Client: My target is the DH domain of mouse ECT2: ARWQVAKELYQTESNYVNILATIIQLFQVPLEEEGQRGGPILAPEEIKTIFGSIPDIFDVHMKIKDDLEDLIANWDESRSIGDIFLKYAKDLVKTYPPFVNFFEMSKEMIIKCEKQKPRFHAFLKINQAKPECGRQSLVELLIRPVQRLPSVALLLNDLKKHTADENPDKSTLEKAIGSLKEVMTHINED

My starting design is a 64-residue minibinder: RSLFQMLMEILEFYERRLGEILEEDEENGEDEDVTDAKRYALRSRSLRFMDNVEDDSDVDEFLQ

Predicted starting complex, target first:
Amino acid sequence: ARWQVAKELYQTESNYVNILATIIQLFQVPLEEEGQRGGPILAPEEIKTIFGSIPDIFDVHMKIKDDLEDLIANWDESRSIGDIFLKYAKDLVKTYPPFVNFFEMSKEMIIKCEKQKPRFHAFLKINQAKPECGRQSLVELLIRPVQRLPSVALLLNDLKKHTADENPDKSTLEKAIGSLKEVMTHINED
Amino acid sequence: RSLFQMLMEILEFYERRLGEILEEDEENGEDEDVTDAKRYALRSRSLRFMDNVEDDSDVDEFLQ
């Protein structure tokens, strides 16, 4: 049971990393490219408003995914999942609030730019049709970081309940959940 | 209420309901497999709802 929850945590983390990669590779990078035909589709400030700290969030979660992958591949009941999330807690508190607190502005900027800029409208239509998007719009993909920390906390709570009191990871999971809730407090306070 | 605040309420409900399931099933002497199925259902339902919540009426429906 503990292993099954840990595996779900890894699988959802891997999927989340793929979603972040999709946002960056299909949308942000092409919009930032120099030498676009006809000049830039969006101004640099528009791109910054839309994507914010997405690349920083991606970098943190790539590391979390890699650590979880190693843990799953070399599974032992004494391996600490809590330590993985504690290791990156400071990175999470730095990267998540700037994006989540400004998500409505990101959404509004996408809507505004799509209405005002035919080249951006066409850009979105082309890229949102690609299989990587899974029939989701850019706005729908950008919701995922808003959802991820509460979802991780939920999975860690379930994992903690499957963890024996004697296992050192139980207290470590409690600390990790507390650390995530602290990050989420910074989101609400800003 | 913001989307993030709604997600936090869903998390709090999940935590409370999980505790209730474990306590109730221990008191009733339920099979571990039965309890694990309830936990999986709660986890799956809660995560799916987090993915789809849009407004206060969705949250109110979920919390019932």
């Amino acid at each position: 049971a503990r292993w099954q929850v840990a595996k779900e945590l890894y699988q959802t983390e891997s999927n989340y990393v793929n979603i972040l990669a999709t946002i960056i590779q299909l949308f942000q990078v092409p919009l930032e490219e120099e030498g676009q035909r006809g000049g830039p589709i969006l101004a640099p400030e528009e791109i910054k408003t839309i994507f914010g700290s997405i690349p920083d969030i991606f970098d943190v979660h790539m590391k979390i995914k890699d650590d979880l992958e190693d843990l799953i591949a070399n599974w032992d009941e004494s391996r600490s999942i809590g330590d993985i999330f504690l290791k990156y807690a400071k990175d999470l508190v730095k990267t998540y609030p700037p994006f989540v607190n400004f998500f409505e502005m990101s959404k509004e900027m996408i809507i505004k730019c799509e209405k005002q800029k035919p080249r951006f409208h066409a850009f979105l239509k082309i890229n949102q049709a690609k299989p990587e998007c899974g029939r989701q719009s850019l706005v729908e993909l950008l919701i995922r970081p808003v959802q991820r920390l509460p979802s991780v906390a939920l999975l860690l709570n379930d994992l903690k309940k499957h963890t024996a009191d004697e296992n050192p990871d139980k207290s470590t999971l409690e600390k990790a959940i507390g650390s995530l809730k602290e990050v989420m407090t910074h989101i609400n306070e800003d | 209420r913001s989307l993030f605040q709604m997600l936090m309420e869903i998390l709090e409900f999940y935590e409370r309901r999980l505790g209730e399931i474990l306590e109730e099933d221990e008191e009733n002497g339920e099979d571990e497999d039965v309890t694990d199925a309830k936990r999986y259902a709660l986890r799956s339902r809660s995560l799916r709802f987090m993915d789809n919540v849009e407004d206060d009426s969705d949250v109110d429906e979920f919390l019932q």

Where do they meet?

Consultant: The site is mostly helical. Binder helices 1 and 2 cover a hydrophobic strip that includes target V146, P150, L154 and M184, bordered by polar residues such as E8, D158, K161 and H162. All structures and binding changes here are computed from modelled interfaces, not measured.

Client: What does the binder edit Y14G do?

Consultant: It scores far below the parent sequence, meaning the best design so far. Y14, in helix 1, rests against target L154, and with glycine the binder has no reliable placement. Glycine removes the side chain and probably destabilizes the helix.

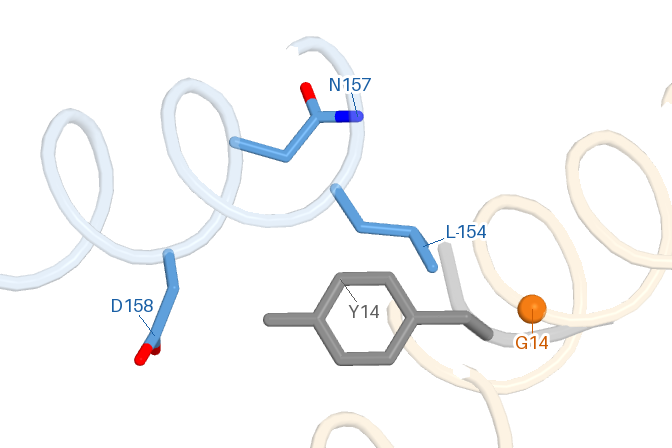
Y14G beside target L154, N157 and D158, with the old side chain gray, the new residue orange and target residues blue. These views use one predicted model apiece and draw its polar contacts as dashes; only those that persist from model to model count as bonds in the text.

Client: And R43P, in helix 2?

Consultant: Predicted binding is greatly reduced. R43 forms salt bridges with target E8 and D158 and leans on L154. Proline cannot make those bridges and likely distorts the helix; no convincing complex emerges.

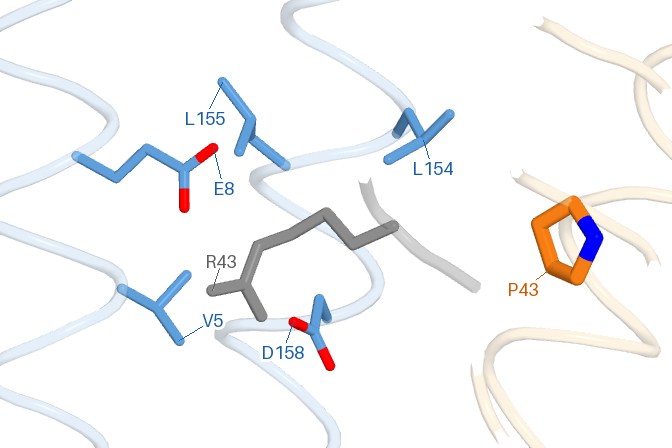
R43P, overlaid on the parent's pose, near target E8, L154 and D158.

Client: How does M50I fare?

Consultant: It is predicted to be neutral. Isoleucine trades packing against target S151 and L154 for Q147, keeping the P150 contact and the backbone hydrogen bond to Q147. Either hydrophobic side chain seems adequate, and M50 stays.

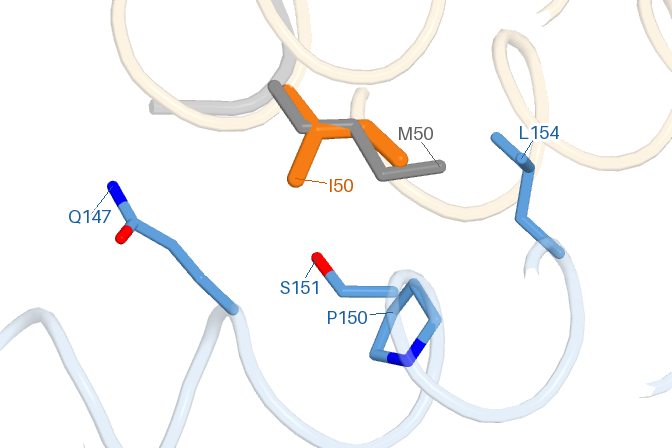
M50I among target Q147, P150, S151 and L154.

Client: What about Q5N/E15W?

Consultant: This candidate ranks lower. Binder Q5 only grazes target N188, whereas E15 hydrogen-bonds to target N157 and pairs with K181. The new binding mode is uncertain. Losing the charge pair may matter, but neither edit is tested alone.

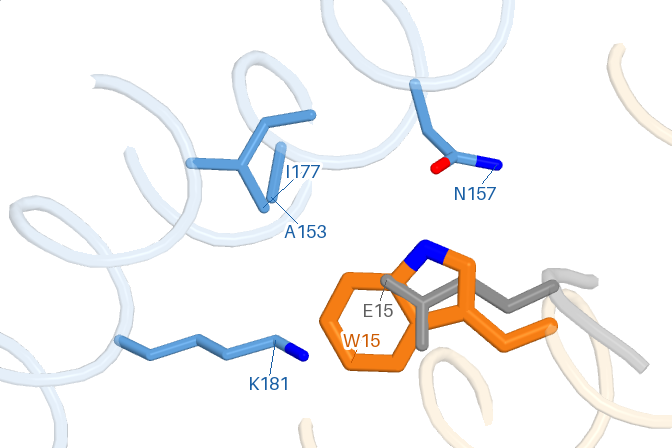
E15W near target N157 and K181.

Client: And Y14L/R43L?

Consultant: The pair is predicted to be strongly deleterious, with no dependable pose. Leucine suits helices but cannot replace the salt bridges to target E8 and D158. Removing the tyrosine ring from target L154 may also contribute.

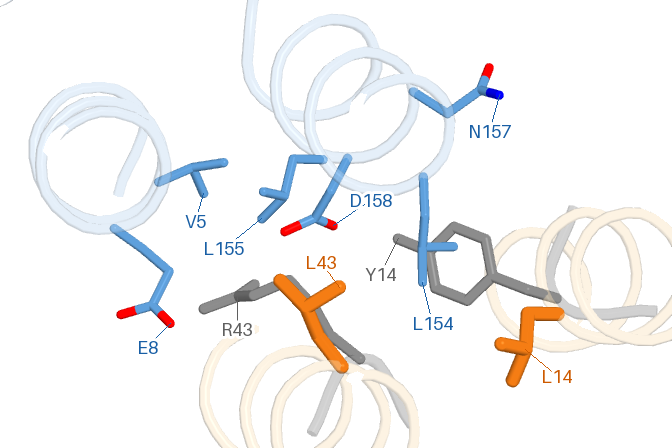
Y14L/R43L around target E8, L154 and D158.

Client: What happens with L18Y/Y40H?

Consultant: It scores below the parent sequence. Binder position 18 still meets target K161, but binder L22 no longer does, and position 40 has no stable contact before or after. The larger ring at 18 may displace its neighbor, though the edits are not separated.

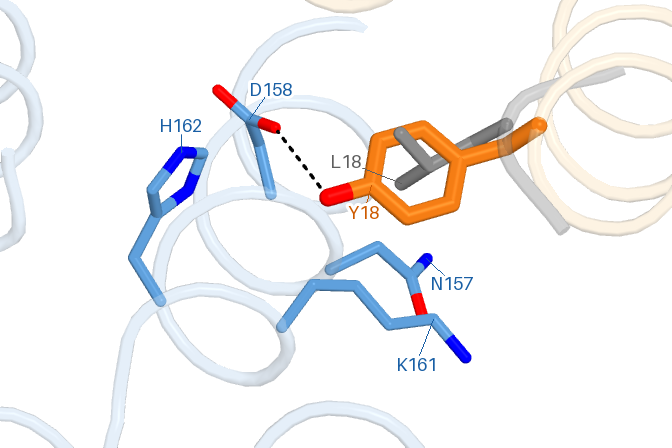
L18Y beside target N157, K161 and H162.

Client: And L18F alone?

Consultant: Predicted binding is reduced. Leucine lies against target K161, while the phenylalanine candidate cannot be placed with confidence. That suggests little room for an aromatic ring.

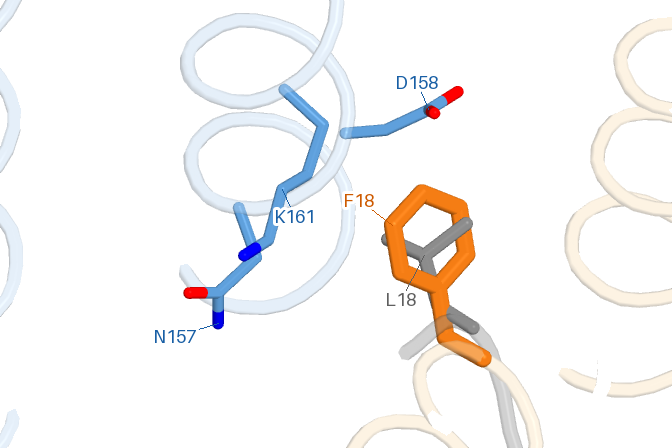
L18F near target N157, D158 and K161.

Client: How does R43N compare?

Consultant: It ranks lower. Asparagine hydrogen-bonds to target D158 but gives up both salt bridges and the packing on L154. Arginine's charge and reach both appear useful.

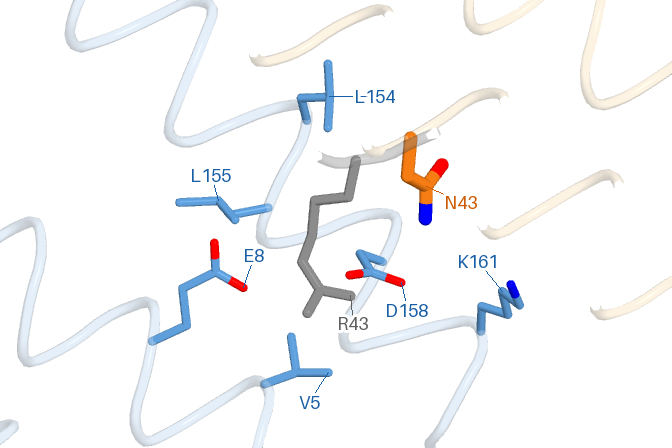
R43N with target E8, L154 and D158.

Client: What about L18V?

Consultant: Predicted binding is essentially unchanged. Valine keeps the contact with target K161, and binder Y14 gains a hydrogen bond to target D158. A smaller aliphatic residue seems tolerated, but the starting design remains the parent sequence.

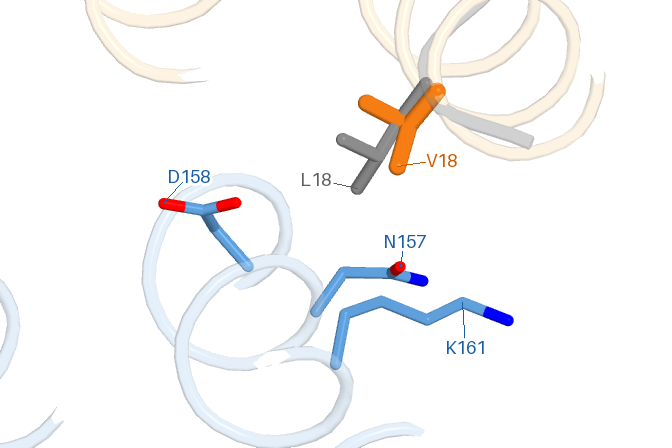
L18V beside target D158 and K161.

Client: And L11W?

Consultant: It scores far below the parent sequence. L11 sits against target A153 and L154, in the middle of the interface. Tryptophan is probably too bulky there, and the candidate finds no clear docking position.

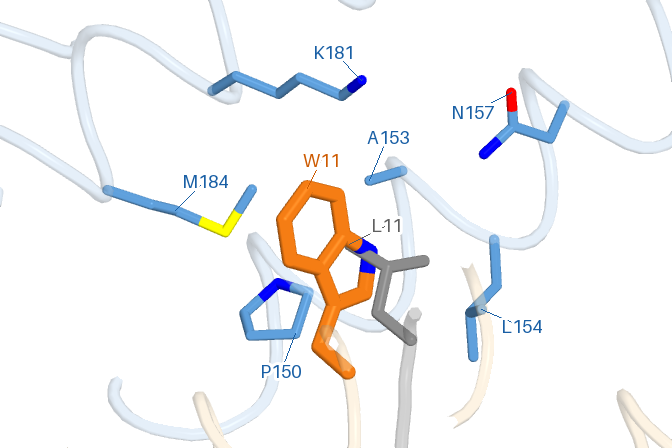
L11W among target P150, A153 and L154.

Client: What does R39Y do?

Consultant: It is predicted to be beneficial and is carried forward. On helix 2, tyrosine replaces the salt bridge to target D158 with a hydrogen bond and packing, while still touching K161 and H162. Binder Y40 gains a hydrogen bond to target H162, although binder L22 and L47 lose contacts. Removing a positive charge beside target K161 may be what helps.

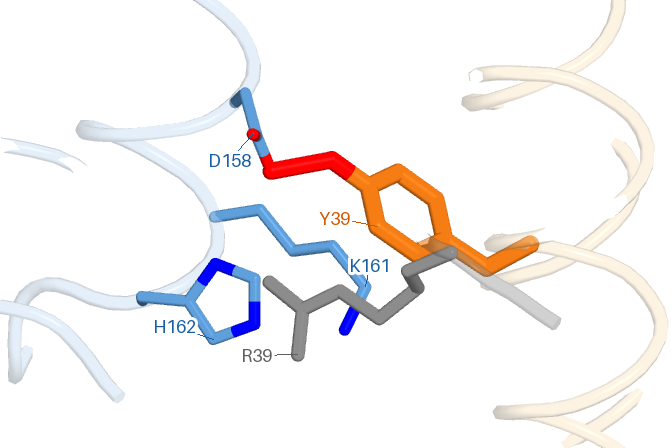
R39Y next to target D158, K161 and H162.

Client: And S46L on that background?

Consultant: Predicted binding is sharply reduced. Serine only brushes target L154, and with leucine the complex is poorly defined. That light contact explains little, though the position may lack space for more bulk.

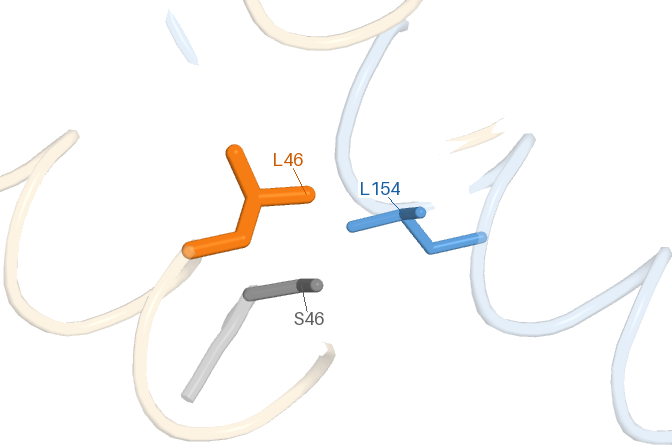
S46L beside target L154.

Client: What about Y39M?

Consultant: It ranks higher and becomes the parent sequence. Methionine keeps only the packing on target H162, and binder Y40 loses its hydrogen bond. However, binder Y14 now hydrogen-bonds to target D158, and binder L22 returns to target K161. A flexible, uncharged side chain may let helix 1 settle better.

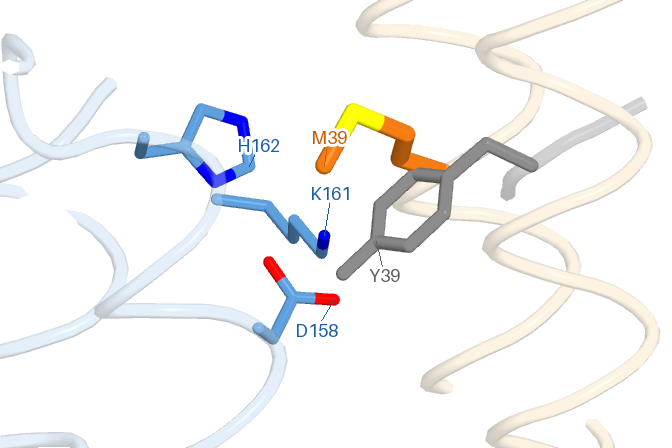
Y39M with target D158, K161 and H162.

Client: How does F4M/D36E fare?

Consultant: It is predicted to be neutral and is not kept. M4 retains most of phenylalanine's hydrophobic contacts, losing target V100 and adding N188. E36 hydrogen-bonds to target H162, which aspartate hardly reaches. Elsewhere, binder Q5 gains a hydrogen bond while Y14 and M50 lose bonds involving backbone, so gains and losses may cancel.

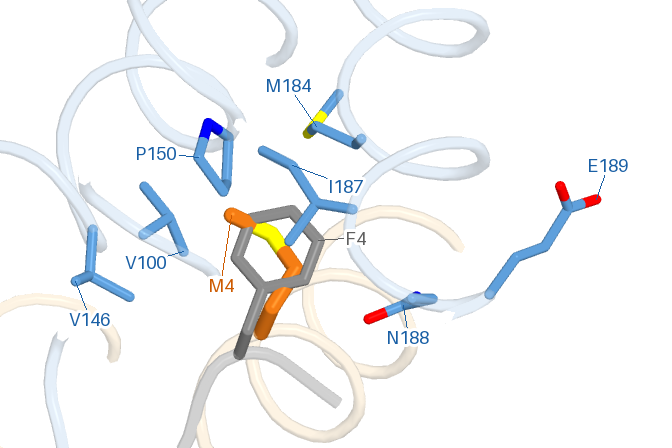
F4M among target V100, V146, P150, M184, I187 and N188.

Client: And Y14A/G19D?

Consultant: Predicted binding is improved, and both edits enter the parent sequence. D19 forms a salt bridge with target K161, where glycine has no lasting contact. A14 gives up the hydrogen bonds to target D158 and most contact with L154, and binder E15 lets go of target N157. The new bridge may outweigh those losses, and alanine, unlike glycine, should support the helix. This pair alone cannot apportion the credit.

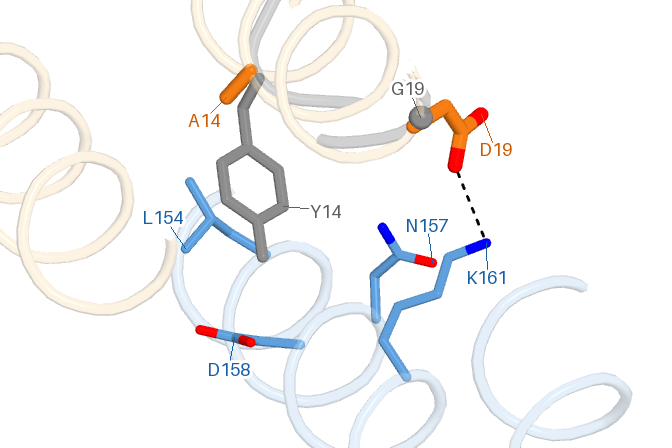
Y14A/G19D near target L154, D158 and K161.

Client: What does R43N do in this parent sequence?

Consultant: It is predicted to be strongly deleterious. Asparagine still touches and hydrogen-bonds to target D158, but the salt bridges to E8 and D158 disappear, along with packing on L154 and L155. The penalty may be larger here because binder position 14 can no longer help engage target D158.

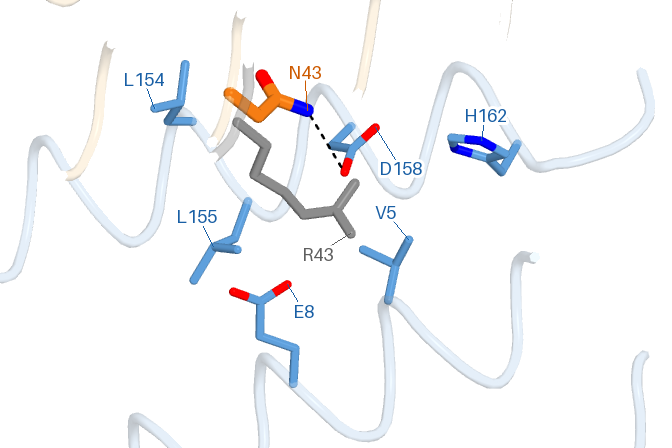
R43N near target E8, L154, L155 and D158.

Client: And D19S?

Consultant: It scores below the parent sequence, so D19 stays. Serine scarcely reaches target K161, and the salt bridge is gone. Binder E15 and L18 pick up contacts with target N157, apparently too little to compensate. This supports a contribution from the negative charge at 19.

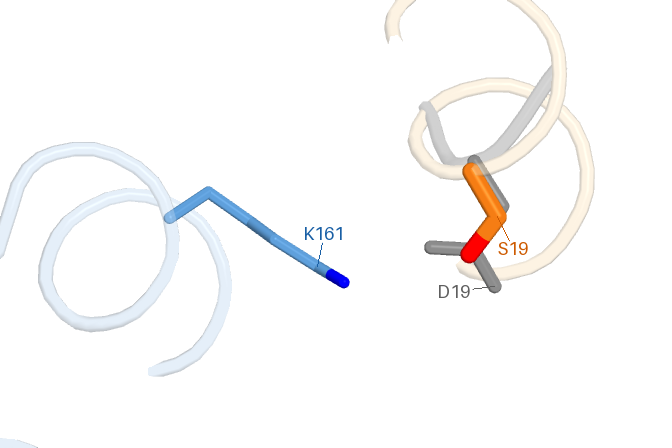
D19S beside target K161.

Client: Which candidate ranks highest overall?

Consultant: The one carrying Y14A/G19D/R39M, which scores far above the starting design: RSLFQMLMEILEFAERRLDEILEEDEENGEDEDVTDAKMYALRSRSLRFMDNVEDDSDVDEFLQ

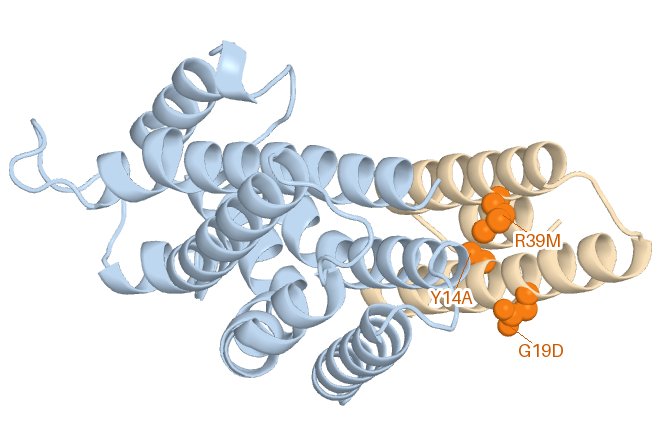
The final complex, with the target pale blue, the binder pale orange and the Y14A/G19D/R39M side chains as orange spheres.

Client: So what does this target want from a binder?

Consultant: The predictions favor a hydrophobic face, made of binder L3, F4, L7, M8, L11, L47 and M50, over the strip around target V146, P150, L154 and M184. At its edge they favor complementary charges: arginine at 43 for target E8 and D158, aspartate at 19 for target K161 and, less certainly, glutamate at 15 for target K181. At binder position 39, beside target H162, methionine ranks above tyrosine, and tyrosine above arginine.

Binder position 18 accepts leucine or valine, 50 accepts methionine or isoleucine, and 14 can be alanine, at least alongside D19. The predictions disfavor glycine at 14, tryptophan at 11, aromatic rings at 18, leucine at 46, and proline or shorter, neutral side chains at 43.